Designing a helical minibinder against a Lokiarchaeota CpXC protein

The target is a CpXC domain-containing protein from Candidatus Lokiarchaeota, and the sequence here may be just one domain of it. The site combines a long helical stretch with neighbouring strands and loops, and the binder is a 92-residue design with three helices.

Target sequence: MTNAPDIGNKIKKIYHCPICKKTHEIFFQSDFANNRSKYPFSYVFLHKYENSENIEDKDKEILTTIYVDAQLNIRGVEALLNEDDTNILSKDISKEIIGKLTRFILELQDEHEILIKKFNDLEKKCEELSKP

Starting binder: GDFDIFLKKFIRILDAMRDQDDPEQKIKIKLFLLKQAKKIFRKILRRIANDDNREEERAALRRILRALDDEEERLLAFQRRRRRRRRRRRRR

The predicted pose of the binder on its target:
């Protein structure tokens, strides 16, 4: 017996954002945890910064990762604010760092090419199947 | 170092997205990562802007920044194409 009502197929959960220093709500379909490759699984999304005490960061996006178990319980939260990672770069910037970033960008470009091709192929198939 | 920790976060995010089925959300996250990468590369370029011994590195960074701009535009175009497709399906 659950303590929370199931309004349609949506289940409300909460997580604490360490950047906003506030609790936020997130809504899952009741089958959100079904058929995952492992548990807990990670889920990545963007949420907007909510901290009334810091208007400089208003409307900034926060890249958020939650770790969700098979019962939709949130076991962990990680957050990254777009503008505050400048302190991670050392003054001694080497060719190695530039090389690692270059390889990351090339990998991202390759994934994008594959994604575009798959989307184009799927779009064509959907058009064919939808014709009267 | 600190850079390695940052790169590890990016790799974990890319891994996490592999199991997600929402293409629109994936595009948004990729755009976020691209914008973050551009900020990092621009800061590096500024830090070595006046170092006469590092012109090769500056040239590489400029090429990388151009590639990131190109990739961002491709993702935005893909996003606009998806939005146009969805609007037509809703019309009567």
């Amino acid at each position: 017996m659950t303590n929370a009502p199931d309004i349609g197929n949506k289940i409300k959960k909460i997580y604490h954002c360490p950047i906003c220093k506030k609790t936020h709500e997130i809504f899952f379909q009741s089958d959100f945890a079904n058929n995952r490759s492992k548990y807990p699984f990670s889920y990545v999304f963007l949420h907007k910064y909510e901290n009334s005490e810091n208007i400089e960061d208003k409307d900034k996006e926060i890249l958020t990762t939650i770790y969700v178990d098979a019962q939709l319980n949130i076991r962990g939260v990680e957050a990254l604010l777009n503008e505050d990672d400048t302190n991670i770069l050392s003054k001694d910037i080497s060719k190695e760092i530039i090389g690692k970033l270059t390889r990351f960008i090339l990998e991202l470009q390759d994934e994008h090419e594959i994604l575009i091709k798959k989307f184009n192929d799927l779009e064509k198939k959907c058009e064919e199947l939808s014709k009267p | 170092g600190d850079f390695d920790i940052f790169l590890k976060k990016f790799i974990r995010i890319l891994d996490a997205m592999r199991d997600q089925d929402d293409p629109e959300q994936k595009i948004k996250i990729k755009l976020f990562l691209l914008k973050q990468a551009k900020k990092i590369f621009r800061k590096i370029l500024r830090r070595i802007a006046n170092d006469d011994n590092r012109e090769e590195e500056r040239a590489a960074l400029r090429r990388i920044l151009r590639a990131l701009d190109d990739e961002e535009e491709r993702l935005l175009a893909f996003q606009r194409r998806r939005r146009r497709r969805r609007r037509r399906r809703r019309r009567r």

All structures and outcomes here are computed rather than measured, with each effect reflecting how a model rates the predicted interface. Each candidate adds substitutions to the best binder so far, which I call the reference, and is compared with it. Substitutions are always in the binder.

The first candidate, I11L, I29V and R82V, ranks better and becomes the reference. In helix 1, L11 reaches the target's F104, which I11 did not reliably do. V29 in helix 2 keeps its predecessor's contacts with target V44 and L63, and V82 in helix 3 stays against target F119. Leucine meeting an aromatic ring is a plausible gain, but the substitutions share the credit.

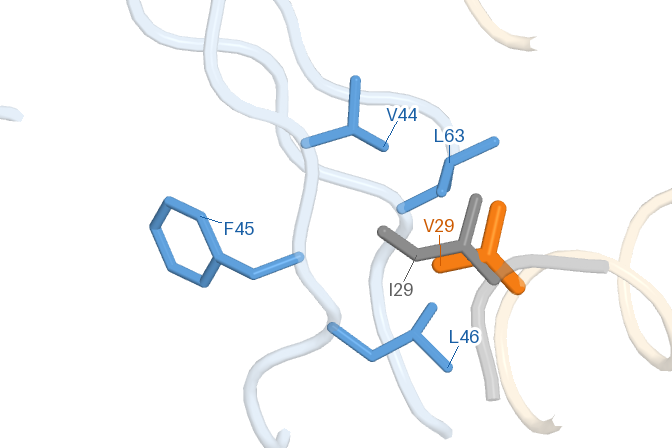
I29V beside target V44, F45, L46 and L63, with the old side chain gray, the new one orange and target residues blue. Dashes in these pictures mark polar contacts in a single prediction; the text follows the consensus of the predictions, so the two can differ.

R18P, K39R and I44T together rank far worse. The model cannot place this binder with confidence, so there are no new contacts to read. In the reference, R18 forms salt bridges with target E107 and D110, K39 hydrogen-bonds to target N82, and I44 sits among target L89, I93 and I98. Proline may disrupt helix 1, and threonine is probably a poor match for that greasy patch.

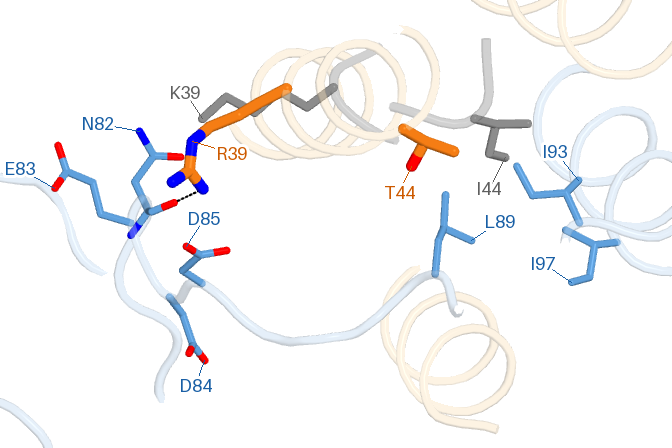
I44T and K39R, with target N82, E83, L89 and I93.

Q36S with K39Y, both in helix 2, ranks worse. S36 hydrogen-bonds to the target's N82, where Q36 rested, while Y39 gives up the lysine's bond to N82 and leans on target E83. Binder L11, I40 and I44 also lose hydrophobic contacts, which may outweigh the new polar ones.

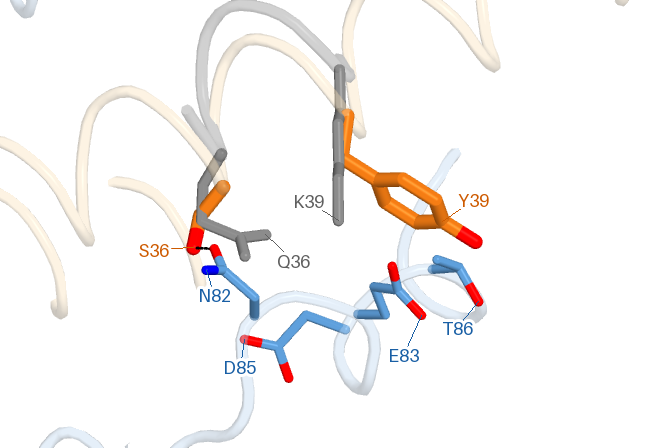
Q36S and K39Y near target N82, E83, D85 and T86.

Next come L7V, M17V and K26Q, which rank worse. The shorter V7 no longer reaches target K100 and F104, and position 17 is marginal with either side chain. Q26 still touches target L115 but, being neutral, loses the salt bridge to target E111. Lost reach and lost charge pairing are both reasonable suspects.

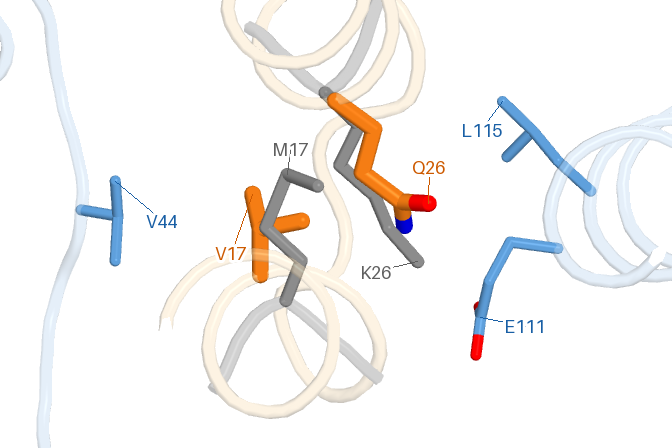
K26Q and M17V, with target V44, E111 and L115.

With D2K, I27T and R54Q, the design ranks better, and all three carry forward. Position 2 shifts from target I88 to N87, position 27 only grazes target L115 before and after, and Q54 drops the arginine's hydrogen bond to the backbone of target I93. These changes do not explain the gain well, although binder P23 now settles against target L115 and F119.

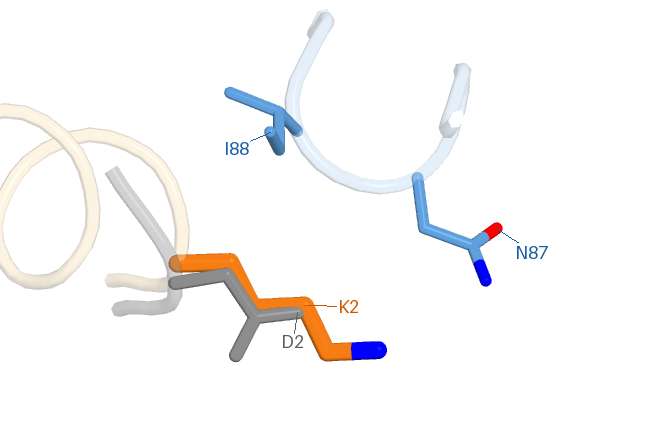
D2K beside target N87 and I88.

The pair D19N and R85F ranks better and joins the reference. D19 hardly engaged the target, whereas N19 hydrogen-bonds to target R36 and the backbone of S42 and lies against F41. In helix 3, R85 touched only target F119, but F85 spreads across F119, L122, E123 and C126. Binder A16 also comes to rest on target S42, Y43 and V44. An amide seems to suit the strand edge and a ring the largely nonpolar helix face, though neither is tested alone.

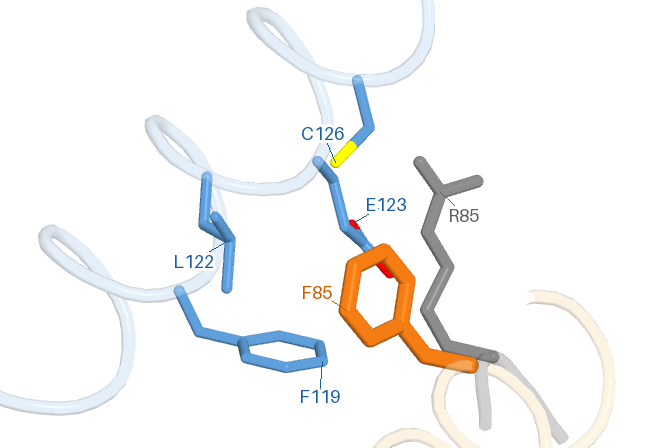
R85F with target F119, L122, E123 and C126.

A candidate carrying D4Y, Q20M and I40M ranks worse. Y4 cannot keep the aspartate's salt bridge to target K100. In the loop after helix 1, Q20 hydrogen-bonded to target Y43 and the backbone of V44, while M20 merely touches V44. M40 leaves the cluster of target I88, L89 and L101 that I40 occupied. Each substitution gives something up, so the blame cannot be divided.

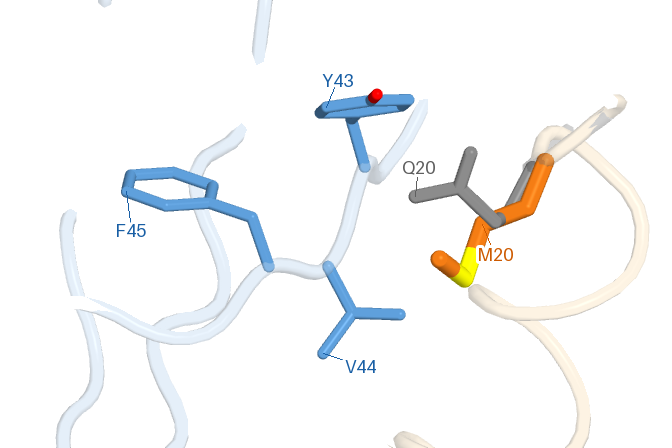
Q20M beside target Y43, V44 and F45.

P23R, K39L and F41R, all in helix 2, rank far worse. R23 retains proline's contacts with target L115 and F119, but L39 loses the bond to target N82. Binder F41 lay against target I98 and L101, and R41 only skims L101. Putting a charge against this hydrophobic surface is a likely cost.

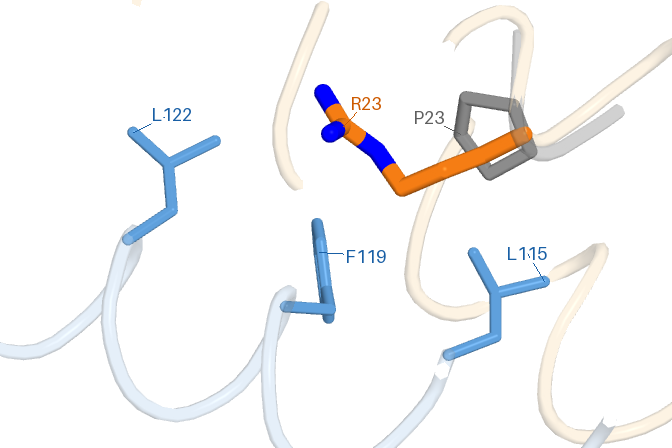
P23R with target L115, F119 and L122.

The combination of D4S, K39R and E71N ranks worse. S4 loses the salt bridge to target K100, and R39 trades the hydrogen bond with target N82 for contact with E83. In helix 3, N71 still touches target Q109 but lacks the glutamate's hydrogen bond to it. The shorter side chains at 4 and 71 may simply not reach far enough to bond.

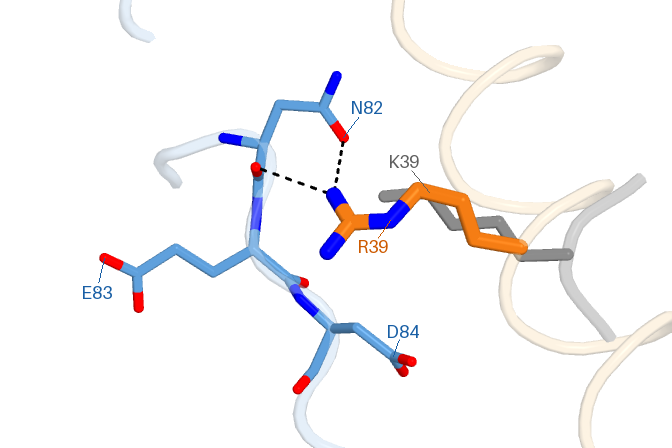
K39R near target N82, E83 and D84.

K2N, D4F and L11I also rank worse. N2 sits on target I88, as K2 does in the current reference, but F4 has no charge to pair with target K100. Returning to isoleucine at 11 leaves only a glancing contact with target F104, and binder L7 slips off that ring too. This fits a preference for leucine at 11 without isolating it.

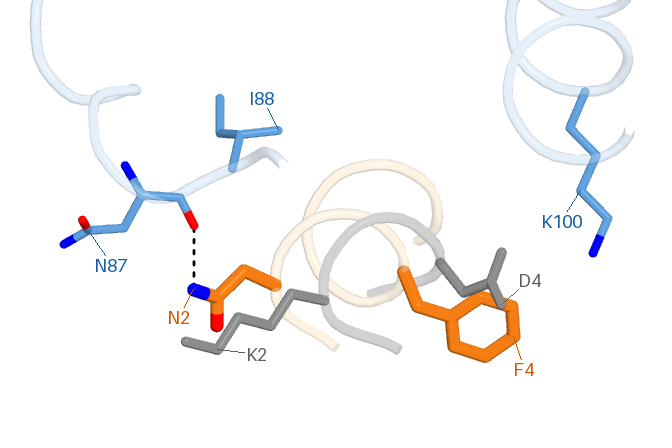
K2N and D4F, with target N87, I88 and K100.

For K26E, Q36K and R47M, the result is a far worse ranking. E26 puts a negative charge beside target E111, where lysine made a salt bridge. K36 stays by target N82 and bonds to the backbone there and at L81. M47 lies along target L89, S90 and K91 but loses arginine's hydrogen bond to the S90 backbone. Repulsion at 26 is an appealing explanation, consistent with the milder decline when K26Q was included.

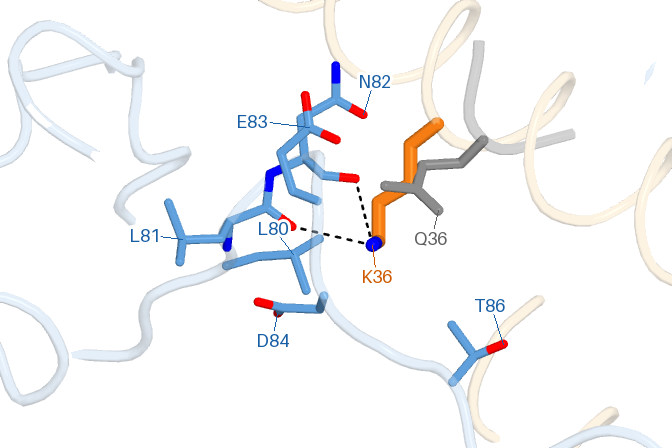
Q36K beside the target stretch from L80 to T86.

D4S paired with K9F ranks worse. K9 had no lasting partner, and F9 finds target L63, E78 and L80. However, S4 again forfeits the salt bridge to target K100, and binder L7 and L11 both leave target F104. The added aromatic contact apparently does not compensate.

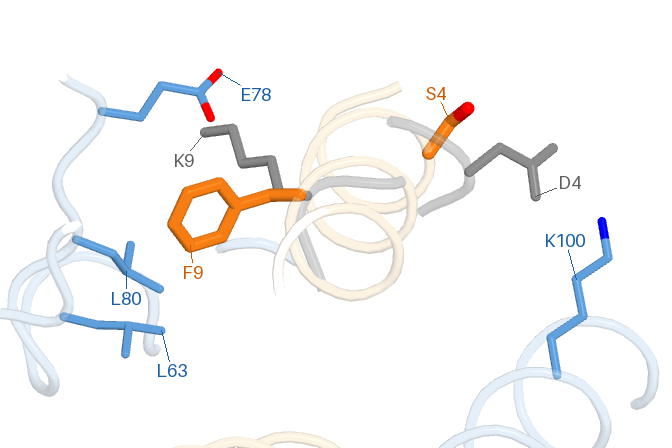
K9F and D4S, with target L63, E78, L80 and K100.

Substituting L7W, F10G and R74Y gives a candidate that ranks worse. W7 keeps target K100 and F104 and adds R103, but G10 removes a ring that lay against F104, and glycine tends to destabilize helices. Y74 exchanges a salt bridge with target E113 for contact with H112 and I116. Either loss could outweigh what the new aromatics contribute.

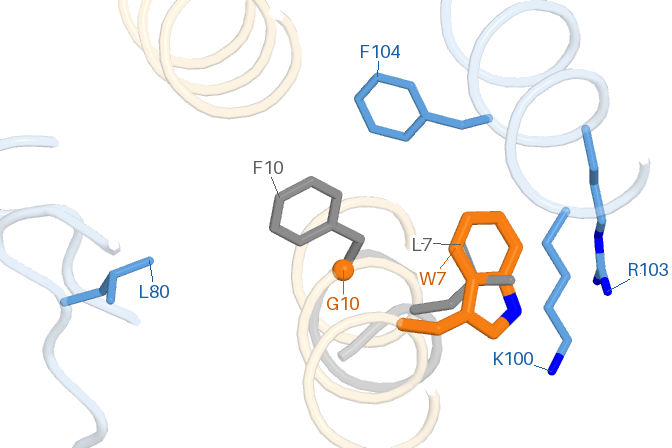
L7W and F10G near target L80, K100, R103 and F104.

D15Y and F85M rank far worse. Position 15 is peripheral either way, brushing target S42 before and E111 after, and M85 touches the same target residues as F85. Binder A16 does lose target S42, Y43 and V44, so the tyrosine may disturb its neighbour's fit, or methionine may cover the helix less well. The contacts at the substituted positions do not account for so large a drop.

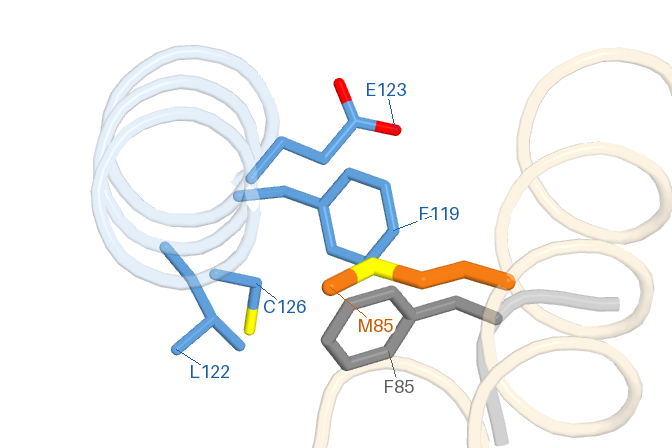
F85M with target F119, L122, E123 and C126.

K9F with K39R ranks about the same, so the reference stays. F9 picks up target L63, while R39 loses the bond to target N82 and just brushes D84. Unless their effects cancel, both are tolerated, which points toward the other substitutions, including D4S, as the trouble in earlier candidates containing them.

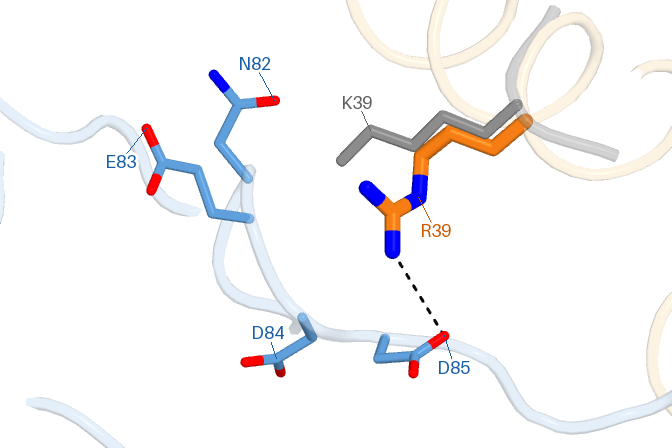
K39R near target N82, E83, D84 and D85.

A16W plus K43H ranks worse. A16 fitted against target S42, Y43 and V44, yet the much larger W16 touches only V44, and nearby binder M17 and N19 lose contacts. H43 keeps target L89 but lets go of T86. Tryptophan probably lacks room where helix 1 approaches the strand.

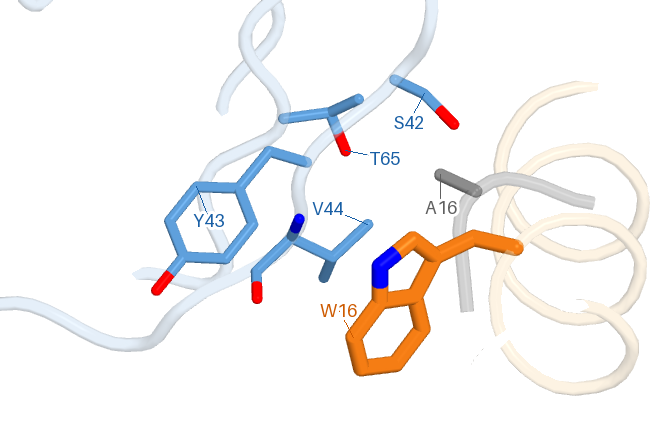
A16W beside target S42, Y43, V44 and T65.

F6Y, L14Y and M17K rank far worse, and the predicted complex is too uncertain to interpret. In the reference, F6 rests on target I88, L14 on target F104 and E107, and M17 on target V44. Adding hydroxyls, bulk and a charge to this mostly nonpolar face of helix 1 may spoil its fit.

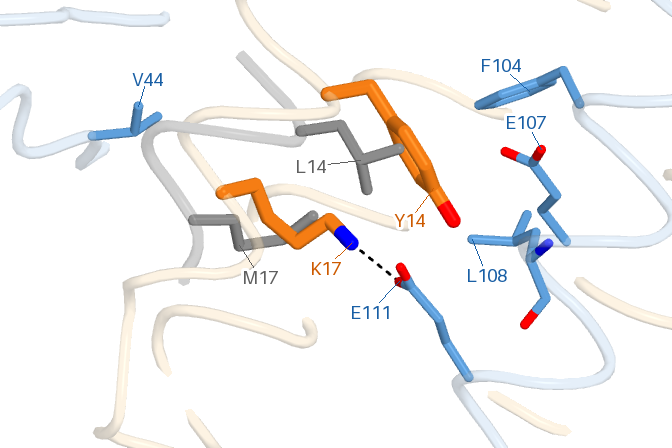
L14Y and M17K, with target V44, F104, E107, L108 and E111.

The best design overall is the reference established by D19N and R85F, which also carries D2K, I11L, I27T, I29V, R54Q and R82V. It ranks far better than the start, and its interface is predicted with confidence.

Final binder: GKFDIFLKKFLRILDAMRNQDDPEQKTKVKLFLLKQAKKIFRKILRRIANDDNQEEERAALRRILRALDDEEERLLAFQRRVRRFRRRRRRR

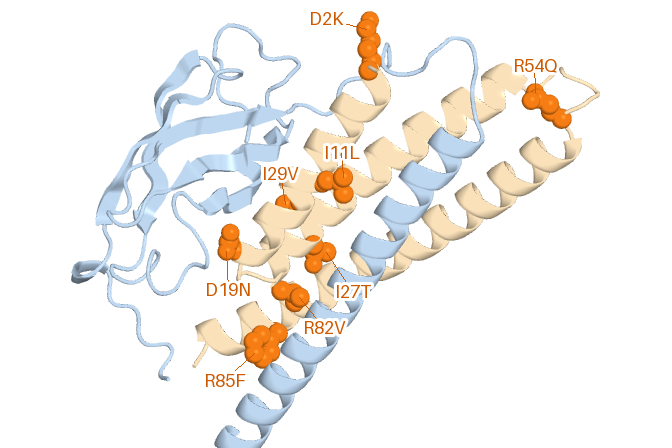
The whole final complex, with the target pale blue, the binder pale orange and side chains that differ from the start as orange spheres.

So what does this target want? The predictions favor hydrophobic coverage along its helices: binder L7, F10, L11 and L14 around target F104, binder I40, F41 and I44 against the patch running from target I88 to L101, and binder F78, V82 and F85 around target F119. At the strands, they favor a small side chain at binder position 16 and hydrogen-bonding amides at 19 and 20, with binder V29 and F32 supplying nonpolar contact.

The favored designs also keep charges paired: binder D4 with target K100, binder K26 with target E111, and binder R74 with target E113. Binder positions 9 and 39 appear to have some latitude. The predictions argue against removing the acid at 4, placing one at 26, adding bulk at 15 or 16, putting proline or glycine in helix 1, and making the hydrophobic faces polar. Since every candidate combines substitutions, each of these preferences remains an inference.